The target is a bacterial type II toxin-antitoxin system toxin of the PemK/MazF family.

Target sequence: MPVQAWRVYLIKFPLPDQPGKAITKFAVNLQEGRTIRHSPTMVCVIITTFQSAEPGKLYPTDVILTPEESGTKFGAKVLCNQIHTIDKPMIIDFKYRLSPATMREIDERLLLGVGIIKIEDLESETE

Starting nanobody, numbered sequentially along the chain: QVQLQESGGGLVQAGGSLRLSCAASGNTYSLRYMGWYRQAPGKEREFVAAIFTGGSANYADSVKGRFTISRDNAKNTVYLQMNSLKPEDTAVYYCASLVTNYWGQGTQVTVSS

The two are predicted to dock like this:
């Protein structure tokens, strides 16, 4: 299956403490162009669904998805501080595309998550 | 640094309505997901409603259909329209920035029977 930028995939996500077991997760591909076309792997971040109307703890590295964007009842979050590499055969299916605006937010939170920018940089606001 | 100031609380008869306001200041990140919580005396703080920048909202079951959360992004203000008020809605209502876990000082709502 060809992997494309800004796409959300359903993946088999291995459980490191349970060999041979995996759980199904939604993941956002972070790569584009020649990098993704020639790689046997996908670099991604995981999406988790809100479990109730009240959200759990949210972190500065989270990107919030609305119910409409994610197709979920209460919304979801993209865990931009948890970057993963998975083998392409572990991709089950394509699910949906994220908007350019949402991908720009993910890019920003990735920079925060890997320490290139700091929380203070986000608090300064664009003028 | 986020700052939140609630207003609009007061005394109202059961069946009545109130509109709470939360004047917020902060960056786009801190205001992305805003909400209302409430706390009655002797009880734990409970979730009431939350709203995304784009206007989609989530509600606690106890207020669904009676309360409406909304926001004016130009004014950085979040509103809670409370209709069909009941004595059990009596509480201090707090505005919150959910991505920062920062809270305002609260506004008292008292619903008399």
């Amino acid at each position: 299956m060809p992997v494309q930028a800004w796409r959300v995939y359903l993946i088999k996500f291995p459980l490191p403490d349970q060999p041979g077991k995996a759980i199904t997760k939604f993941a956002v591909n972070l790569q584009e162009g020649r990098t993704i076309r020639h790689s046997p792997t996908m670099v991604c971040v995981i999406i988790t669904t809100f479990q109730s109307a009240e959200p759990g703890k949210l972190y500065p590295t989270d990107v919030i998805l609305t119910p409409e964007e994610s197709g979920t009842k209460f919304g979801a979050k993209v865990l931009c501080n948890q970057i993963h590499t998975i083998d392409k055969p572990m991709i089950i299916d394509f699910k949906y595309r994220l908007s350019p605006a949402t991908m720009r937010e993910i890019d920003e939170r990735l920079l925060l998550g890997v320490g290139i920018i700091k929380i203070e940089d986000l608090e300064s606001e664009t003028e | 640094q986020v700052q939140l100031q609630e207003s609009g609380g007061g005394l109202v008869q059961a069946g009545g309505s109130l509109r709470l306001s939360c004047a917020a200041s902060g960056n786009t990140y801190s205001l992305r997901y805003m909400g209302w919580y409430r706390q009655a005396p002797g009880k734990e703080r409970e979730f009431v409603a939350a709203i995304f920048t784009g206007g989609s909202a989530n509600y606690a079951d106890s207020v669904k259909g009676r309360f409406t959360i909304s926001r004016d992004n130009a004014k950085n203000t979040v509103y809670l329209q409370m209709n069909s008020l009941k004595p059990e809605d009596t509480a201090v209502y707090y505005c919150a920035s959910l991505v920062t876990n920062y809270w305002g000082q609260g506004t008292q709502v008292t619903v008399s029977s």

All structures and binding effects described here are computed, not measured.

## Round 1: positions 28 and 58

Problem: Valine goes in place of the binder's Thr28 (CDR1), which grazes target Glu125. Arginine replaces Asn58 (CDR2), which rests against target Ala53 and Phe74 and hydrogen-bonds to the Phe74 backbone. Would adopting this variant improve predicted binding?

Solution: No, it is a large setback, and the starting design stays. No reliable bound arrangement emerges. Losing the asparagine's hydrogen bond is a plausible cause, but the two substitutions cannot be separated.

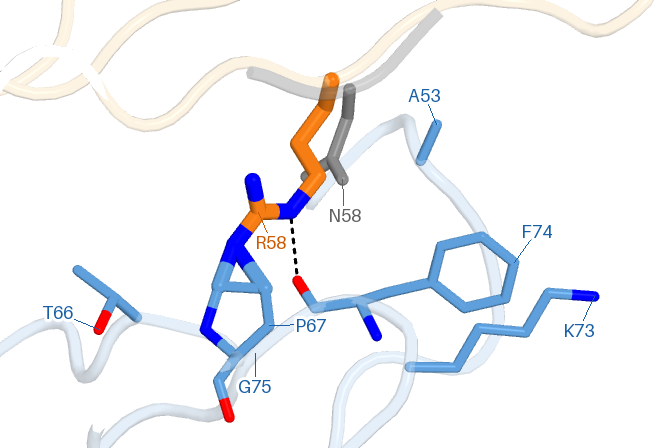
Arginine in place of Asn58 near target Ala53, Lys73 and Phe74, with the old side chain gray, the new one orange and target residues blue. In every panel, a dashed line is a polar contact in that particular model; only those that persist from model to model count as bonds in the text.

## Round 2: positions 26 and 27

Problem: In CDR1, glutamine replaces Gly26, which has no lasting contact, and arginine replaces Asn27, which hydrogen-bonds to the backbone of target Leu122 and Glu123. What is the predicted effect on binding?

Solution: Neutral, so neither is kept. Gln26 only brushes Glu123, and Arg27 finds no regular partner. Binder Tyr29 picks up Leu122 and Glu123 and binder Tyr33 gains target Phe50, while binder Leu98 leaves target Pro55. Gains and losses may cancel.

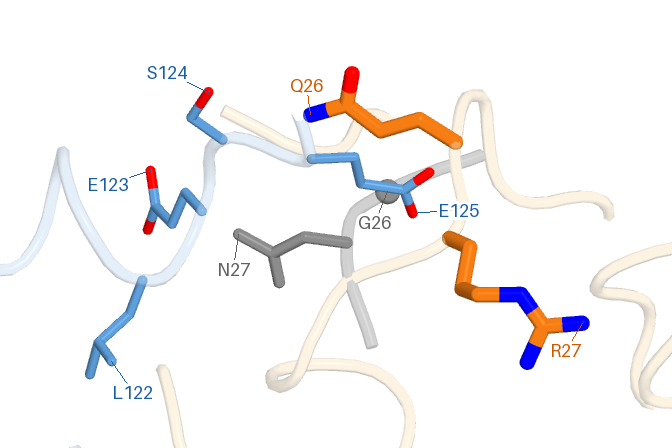
Glutamine at 26 and arginine at 27 beside target residues Leu122 to Glu125.

## Round 3: position 54

Problem: With threonine in place of Gly54, a CDR2 residue making no consistent contact, is the binder expected to hold on more tightly?

Solution: Seemingly yes, and this becomes the working design. Thr54 lightly touches target Thr66 and Glu68. A small hydroxyl-bearing side chain probably suits these polar neighbours and may steady the loop.

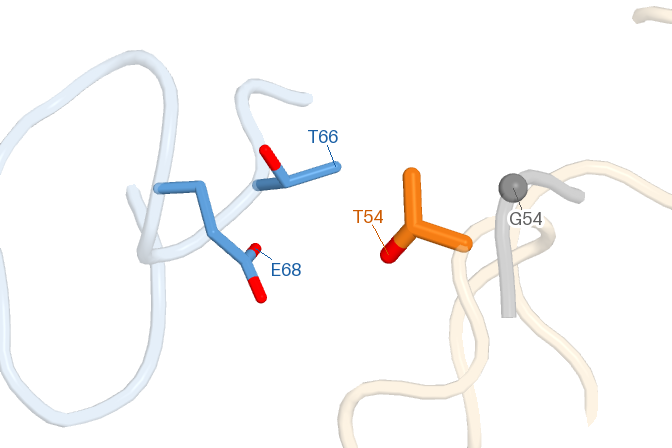
Threonine in place of Gly54 beside target Thr66 and Glu68.

## Round 4: position 29

Problem: Binder Tyr29 (CDR1) hydrogen-bonds to the backbone of target Pro60 and leans on Arg109. Would isoleucine in its place improve predicted binding?

Solution: No, it is a setback, and tyrosine stays. Ile29 lies against target Arg109 and Leu122, and binder Tyr33 gains target Ile64. Isoleucine has no hydroxyl, however, and the extra packing apparently cannot make up for the lost hydrogen bond.

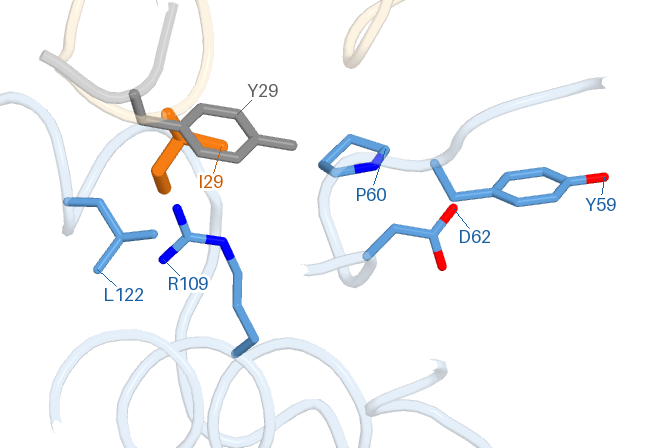
Isoleucine in place of Tyr29 among target Pro60, Asp62, Arg109 and Leu122.

## Round 5: position 32

Problem: Binder Arg32 (CDR1) forms a salt bridge with target Glu105. What is the computed effect of lysine in its place?

Solution: Positive, and Lys32 joins the working design. It keeps the salt bridge while also packing against target Ile64 and hydrogen-bonding to its backbone. Binder Tyr29 gains a bond to the backbone of target Asp62. The slimmer lysine likely fits closer to this strand while supplying the same charge.

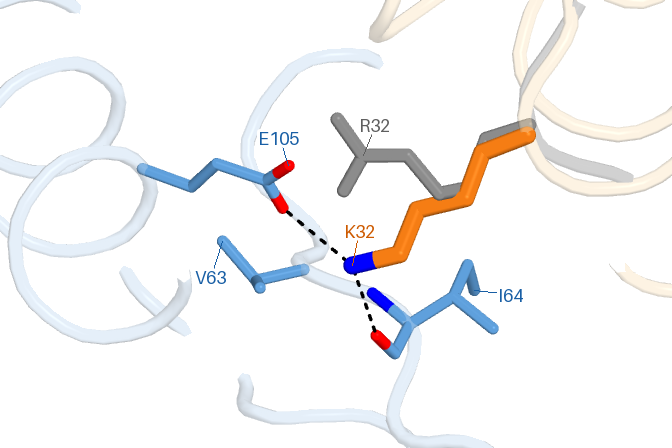
Lysine in place of Arg32 with target Val63, Ile64 and Glu105.

## Round 6: position 98

Problem: Binder Leu98 (CDR3) sits against target Pro55. With glycine in its place, is the modelled hold any tighter?

Solution: Seemingly not; the grip loosens greatly, and leucine stays. Gly98 merely skims target Leu58, and binder Tyr29 loses its bond to Asp62. Removing the side chain probably uncovers the nonpolar proline ring and makes CDR3 floppier.

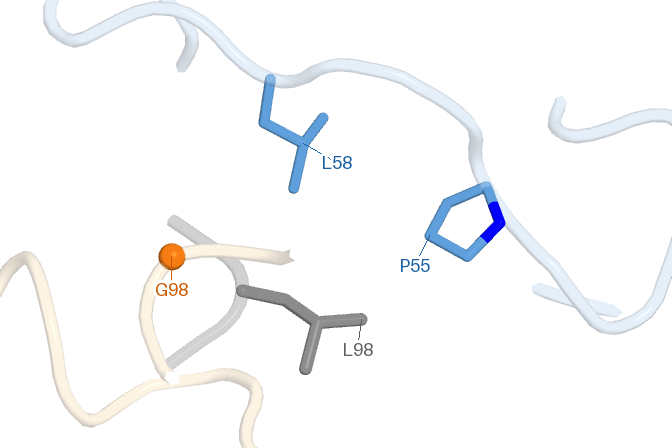
Glycine in place of Leu98 near target Pro55 and Leu58.

## Round 7: positions 33 and 99

Problem: Methionine replaces Tyr33 (CDR1), which contacts target Pro55, and alanine replaces Val99 (CDR3), which contacts target Ile64. Would switching to this variant improve predicted binding?

Solution: Yes, and both substitutions carry forward. Met33 reaches target Phe50, Pro55 and Ile64, Ala99 only grazes Leu58 and Ile64, and binder Thr54 settles against target Glu68. Flexible methionine may follow this hydrophobic patch better than a rigid ring, perhaps with alanine making room, but neither can be credited alone.

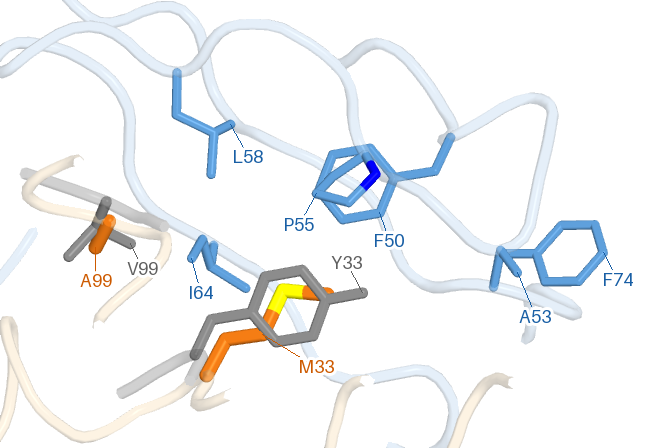
Methionine at 33 and alanine at 99 among target Phe50, Pro55, Leu58 and Ile64.

## Round 8: positions 54 and 56

Problem: In CDR2, Thr54 and Ser56 both hydrogen-bond to target Glu68, and lie against Thr66 and Pro67 respectively. What is the predicted effect of leucine in place of Thr54 with lysine in place of Ser56?

Solution: Negative, so the working design stands. Leu54 makes no lasting contact, and Lys56 touches Pro67 and Glu68 without forming a salt bridge. Losing both hydroxyl bonds is the likely cost, though each substitution's share is unknown.

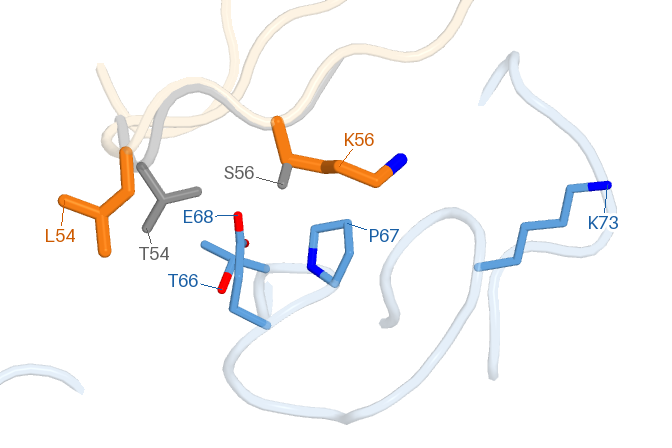
Leucine at 54 and lysine at 56 near target Thr66, Pro67 and Glu68.

## Round 9: position 58

Problem: Binder Asn58 (CDR2) touches target Ala53 and hydrogen-bonds to the Phe74 backbone. Does tryptophan in its place give a tighter predicted hold?

Solution: Seemingly not; the grip weakens sharply, and asparagine stays. The variant has no dependable placement on the target. The large ring probably cannot fit where the small amide meets the backbone.

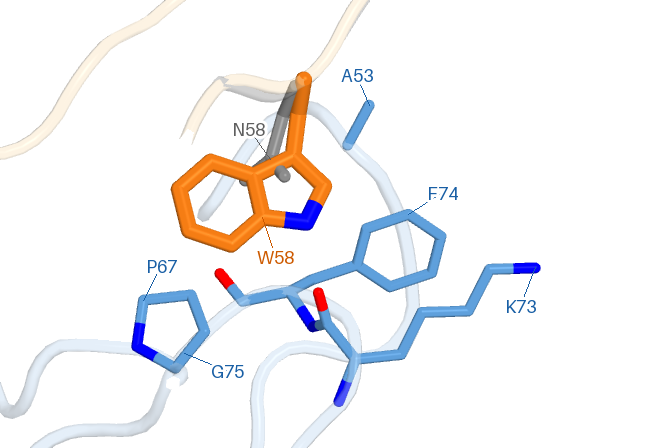
Tryptophan in place of Asn58, laid onto the earlier design's pose, near target Ala53, Lys73 and Phe74.

## Round 10: position 58

Problem: Would methionine in place of Asn58, the binder's link to target Ala53 and the Phe74 backbone, improve predicted binding?

Solution: No, it is a large setback and is dropped. Met58 meets target Glu54, Pro55 and Phe74 but makes no hydrogen bond. Binder Lys32 trades target Glu105 for Glu69, and binder Tyr29 shifts its backbone bond from Pro60 to Ile64. The short amide seems to help keep the whole interface aligned.

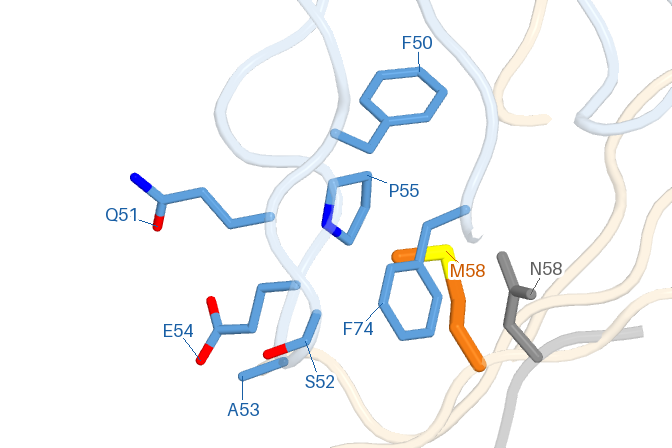
Methionine in place of Asn58 with target Ala53, Glu54, Pro55 and Phe74.

## Round 11: position 32

Problem: Binder Lys32 (CDR1) pairs with target Glu105 and hydrogen-bonds to the Ile64 backbone. What is the computed effect of proline in its place?

Solution: Strongly negative, so lysine remains. No trustworthy complex is predicted. Proline offers neither a charge nor a hydrogen-bond donor, and its ring may also distort the loop.

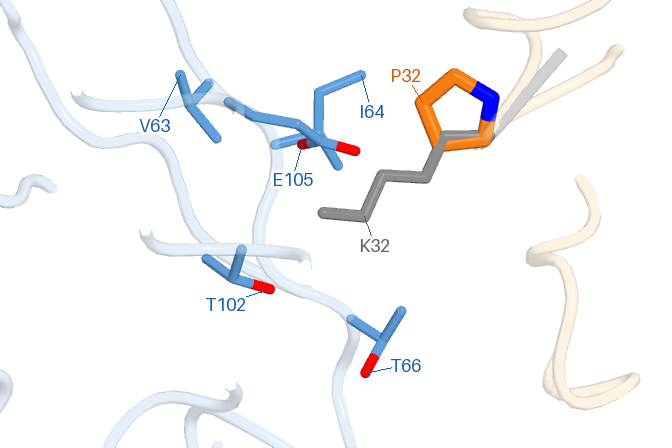
Proline in place of Lys32, laid onto the earlier design's pose, near target Ile64 and Glu105.

## Round 12: position 27

Problem: Binder Asn27 (CDR1) now only brushes target Leu122, Glu125 and Glu127. Is tyrosine in its place expected to hold on more tightly?

Solution: Seemingly not; the grip loosens, and Asn27 stays. Tyr27 packs against Leu122 and Glu123, but binder Tyr29 loses its bond to target Pro60. The new contact at the edge may pull a more valuable neighbour out of position.

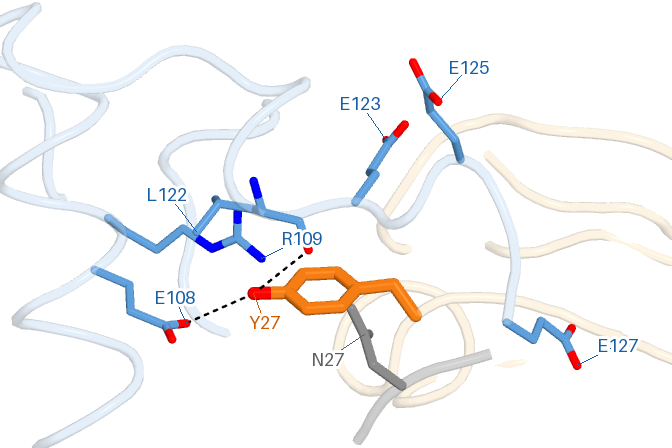
Tyrosine in place of Asn27 near target Leu122, Glu123, Glu125 and Glu127.

## Round 13: position 29

Problem: Binder Tyr29 (CDR1) hydrogen-bonds to the backbone of target Pro60 and Asp62 and lies against Val63, Glu105 and Arg109. Would threonine in its place improve predicted binding?

Solution: No, it is a major setback, and tyrosine is retained. Thr29 keeps no regular contact, and binder Leu98 leaves target Pro55. New contacts elsewhere, including binder Lys32 with target Glu69 and binder Tyr102 with target Glu123, do not compensate. Taken with the isoleucine result, this suggests the site needs both the ring's reach and its hydroxyl.

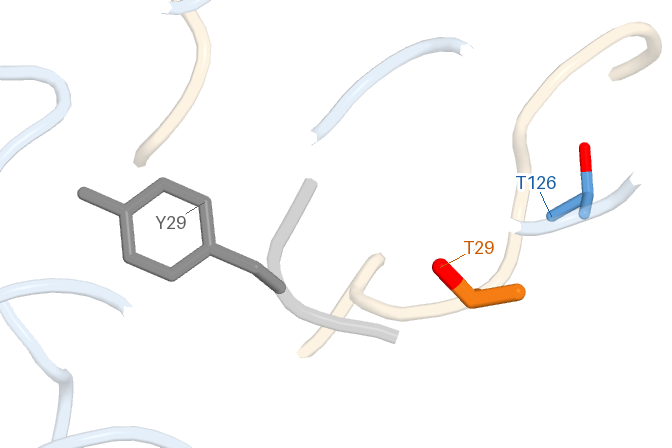
Threonine in place of Tyr29, with the old binder laid onto the new pose and target Thr126 drawn.

## Round 14: position 59

Problem: Binder Tyr59 (CDR2) makes only glancing contact with target Ala53. What is the predicted effect of phenylalanine in its place?

Solution: Neutral, and the working design is unchanged. Phe59 grazes Ala53 in the same way, so the hydroxyl appears to contribute little.

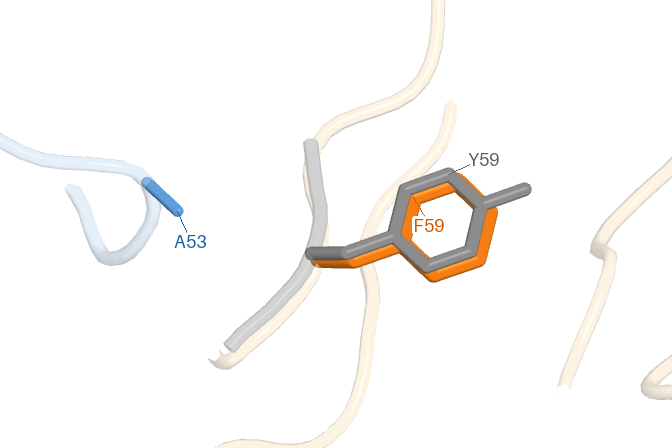
Phenylalanine in place of Tyr59 beside target Ala53.

## Round 15: position 52

Problem: Binder Phe52 (CDR2) covers target Ile64, Thr66 and Pro67. Does glycine in its place tighten the modelled hold?

Solution: Seemingly not; the grip is far looser, and phenylalanine stays. Gly52 hardly reaches Thr66. Binder Met33 loses target Phe50 and Pro55, and binder Tyr29 moves its bond from Pro60 to Ile64. The ring likely both buries nonpolar surface and positions its neighbours.

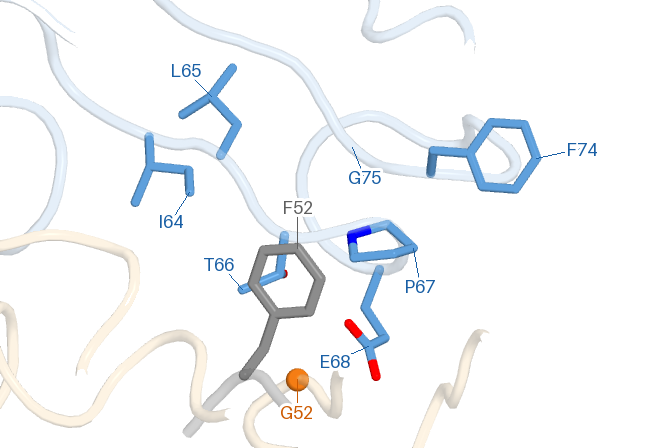
Glycine in place of Phe52 near target Ile64, Thr66 and Pro67.

## Round 16: position 59

Problem: Would threonine in place of Tyr59, the CDR2 residue that skims target Ala53, improve predicted binding?

Solution: No, it is a lateral change and is not kept. Thr59 also just brushes Ala53, and binder Asn58 gains a bond to that residue's backbone without clear benefit. Even the ring seems dispensable at this peripheral position.

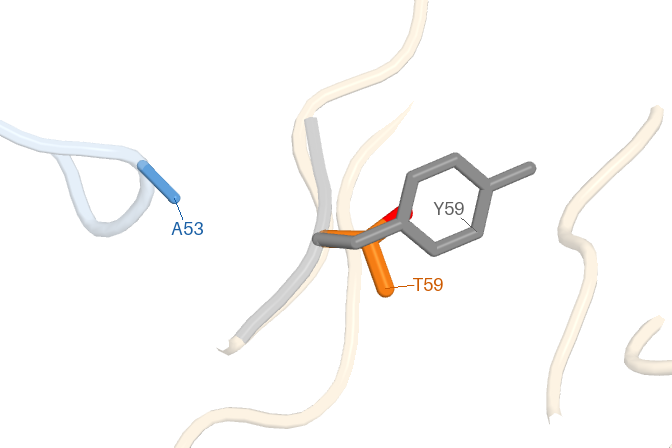
Threonine in place of Tyr59 beside target Ala53.

## Round 17: positions 52 and 54

Problem: In CDR2, methionine replaces Phe52, which covers target Ile64, Thr66 and Pro67. Glutamine replaces Thr54, which touches Thr66 and hydrogen-bonds to Glu68. What is the computed effect?

Solution: Strongly negative, so neither is kept. Met52 reaches the same three residues, while Gln54 keeps Thr66 but loses Glu68. The missing hydrogen bond, poorer packing without the ring, or both could be responsible.

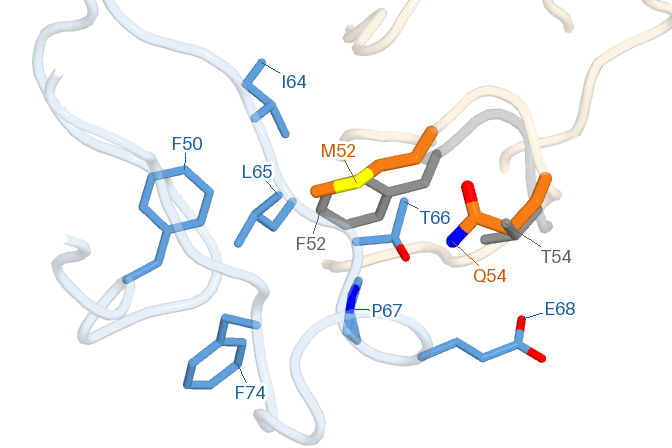
Methionine at 52 and glutamine at 54 near target Ile64, Thr66, Pro67 and Glu68.

## What the target wants

The best design is the one from round 7, carrying Lys32, Met33, Thr54 and Ala99. It is predicted to bind far better than the start, with a confidently modelled interface.

Final sequence: QVQLQESGGGLVQAGGSLRLSCAASGNTYSLKMMGWYRQAPGKEREFVAAIFTTGSANYADSVKGRFTISRDNAKNTVYLQMNSLKPEDTAVYYCASLATNYWGQGTQVTVSS

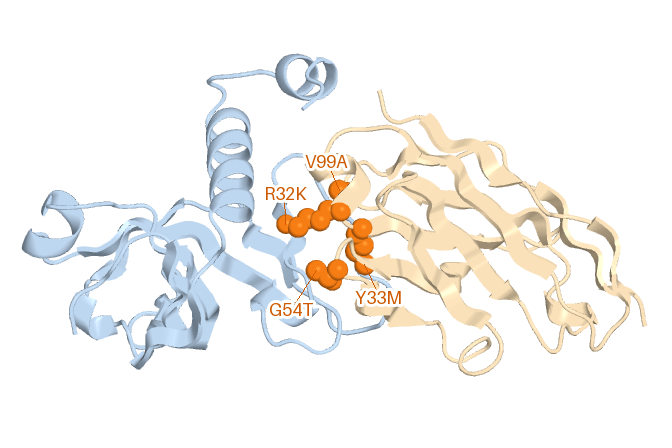
The whole final complex, with the target pale blue, the binder pale orange and side chains that differ from the start as orange spheres.

The predictions favor a nonpolar centre. Binder Met33, alongside a small Ala99, spans target Phe50, Pro55 and Ile64. Binder Phe52 covers Ile64 through Pro67 and Leu98 covers Pro55, while framework Phe47, never varied, rests on target Ala53 and Glu54.

Around that centre, they favor polar groups of the right reach. These are the binder's Tyr29 for the backbone of target Pro60 and Asp62, Lys32 for Glu105 and the Ile64 backbone, Asn58 for the Phe74 backbone, and the short hydroxyls of Thr54 and Ser56 for Glu68.

They disfavor shrinking binder positions 29, 52 or 98, putting proline at 32, placing larger side chains at 58, and giving up the hydroxyl bonds to Glu68. At the edges, position 59 tolerates change without predicted gain, and extra packing from position 27 is best avoided when it costs an established hydrogen bond.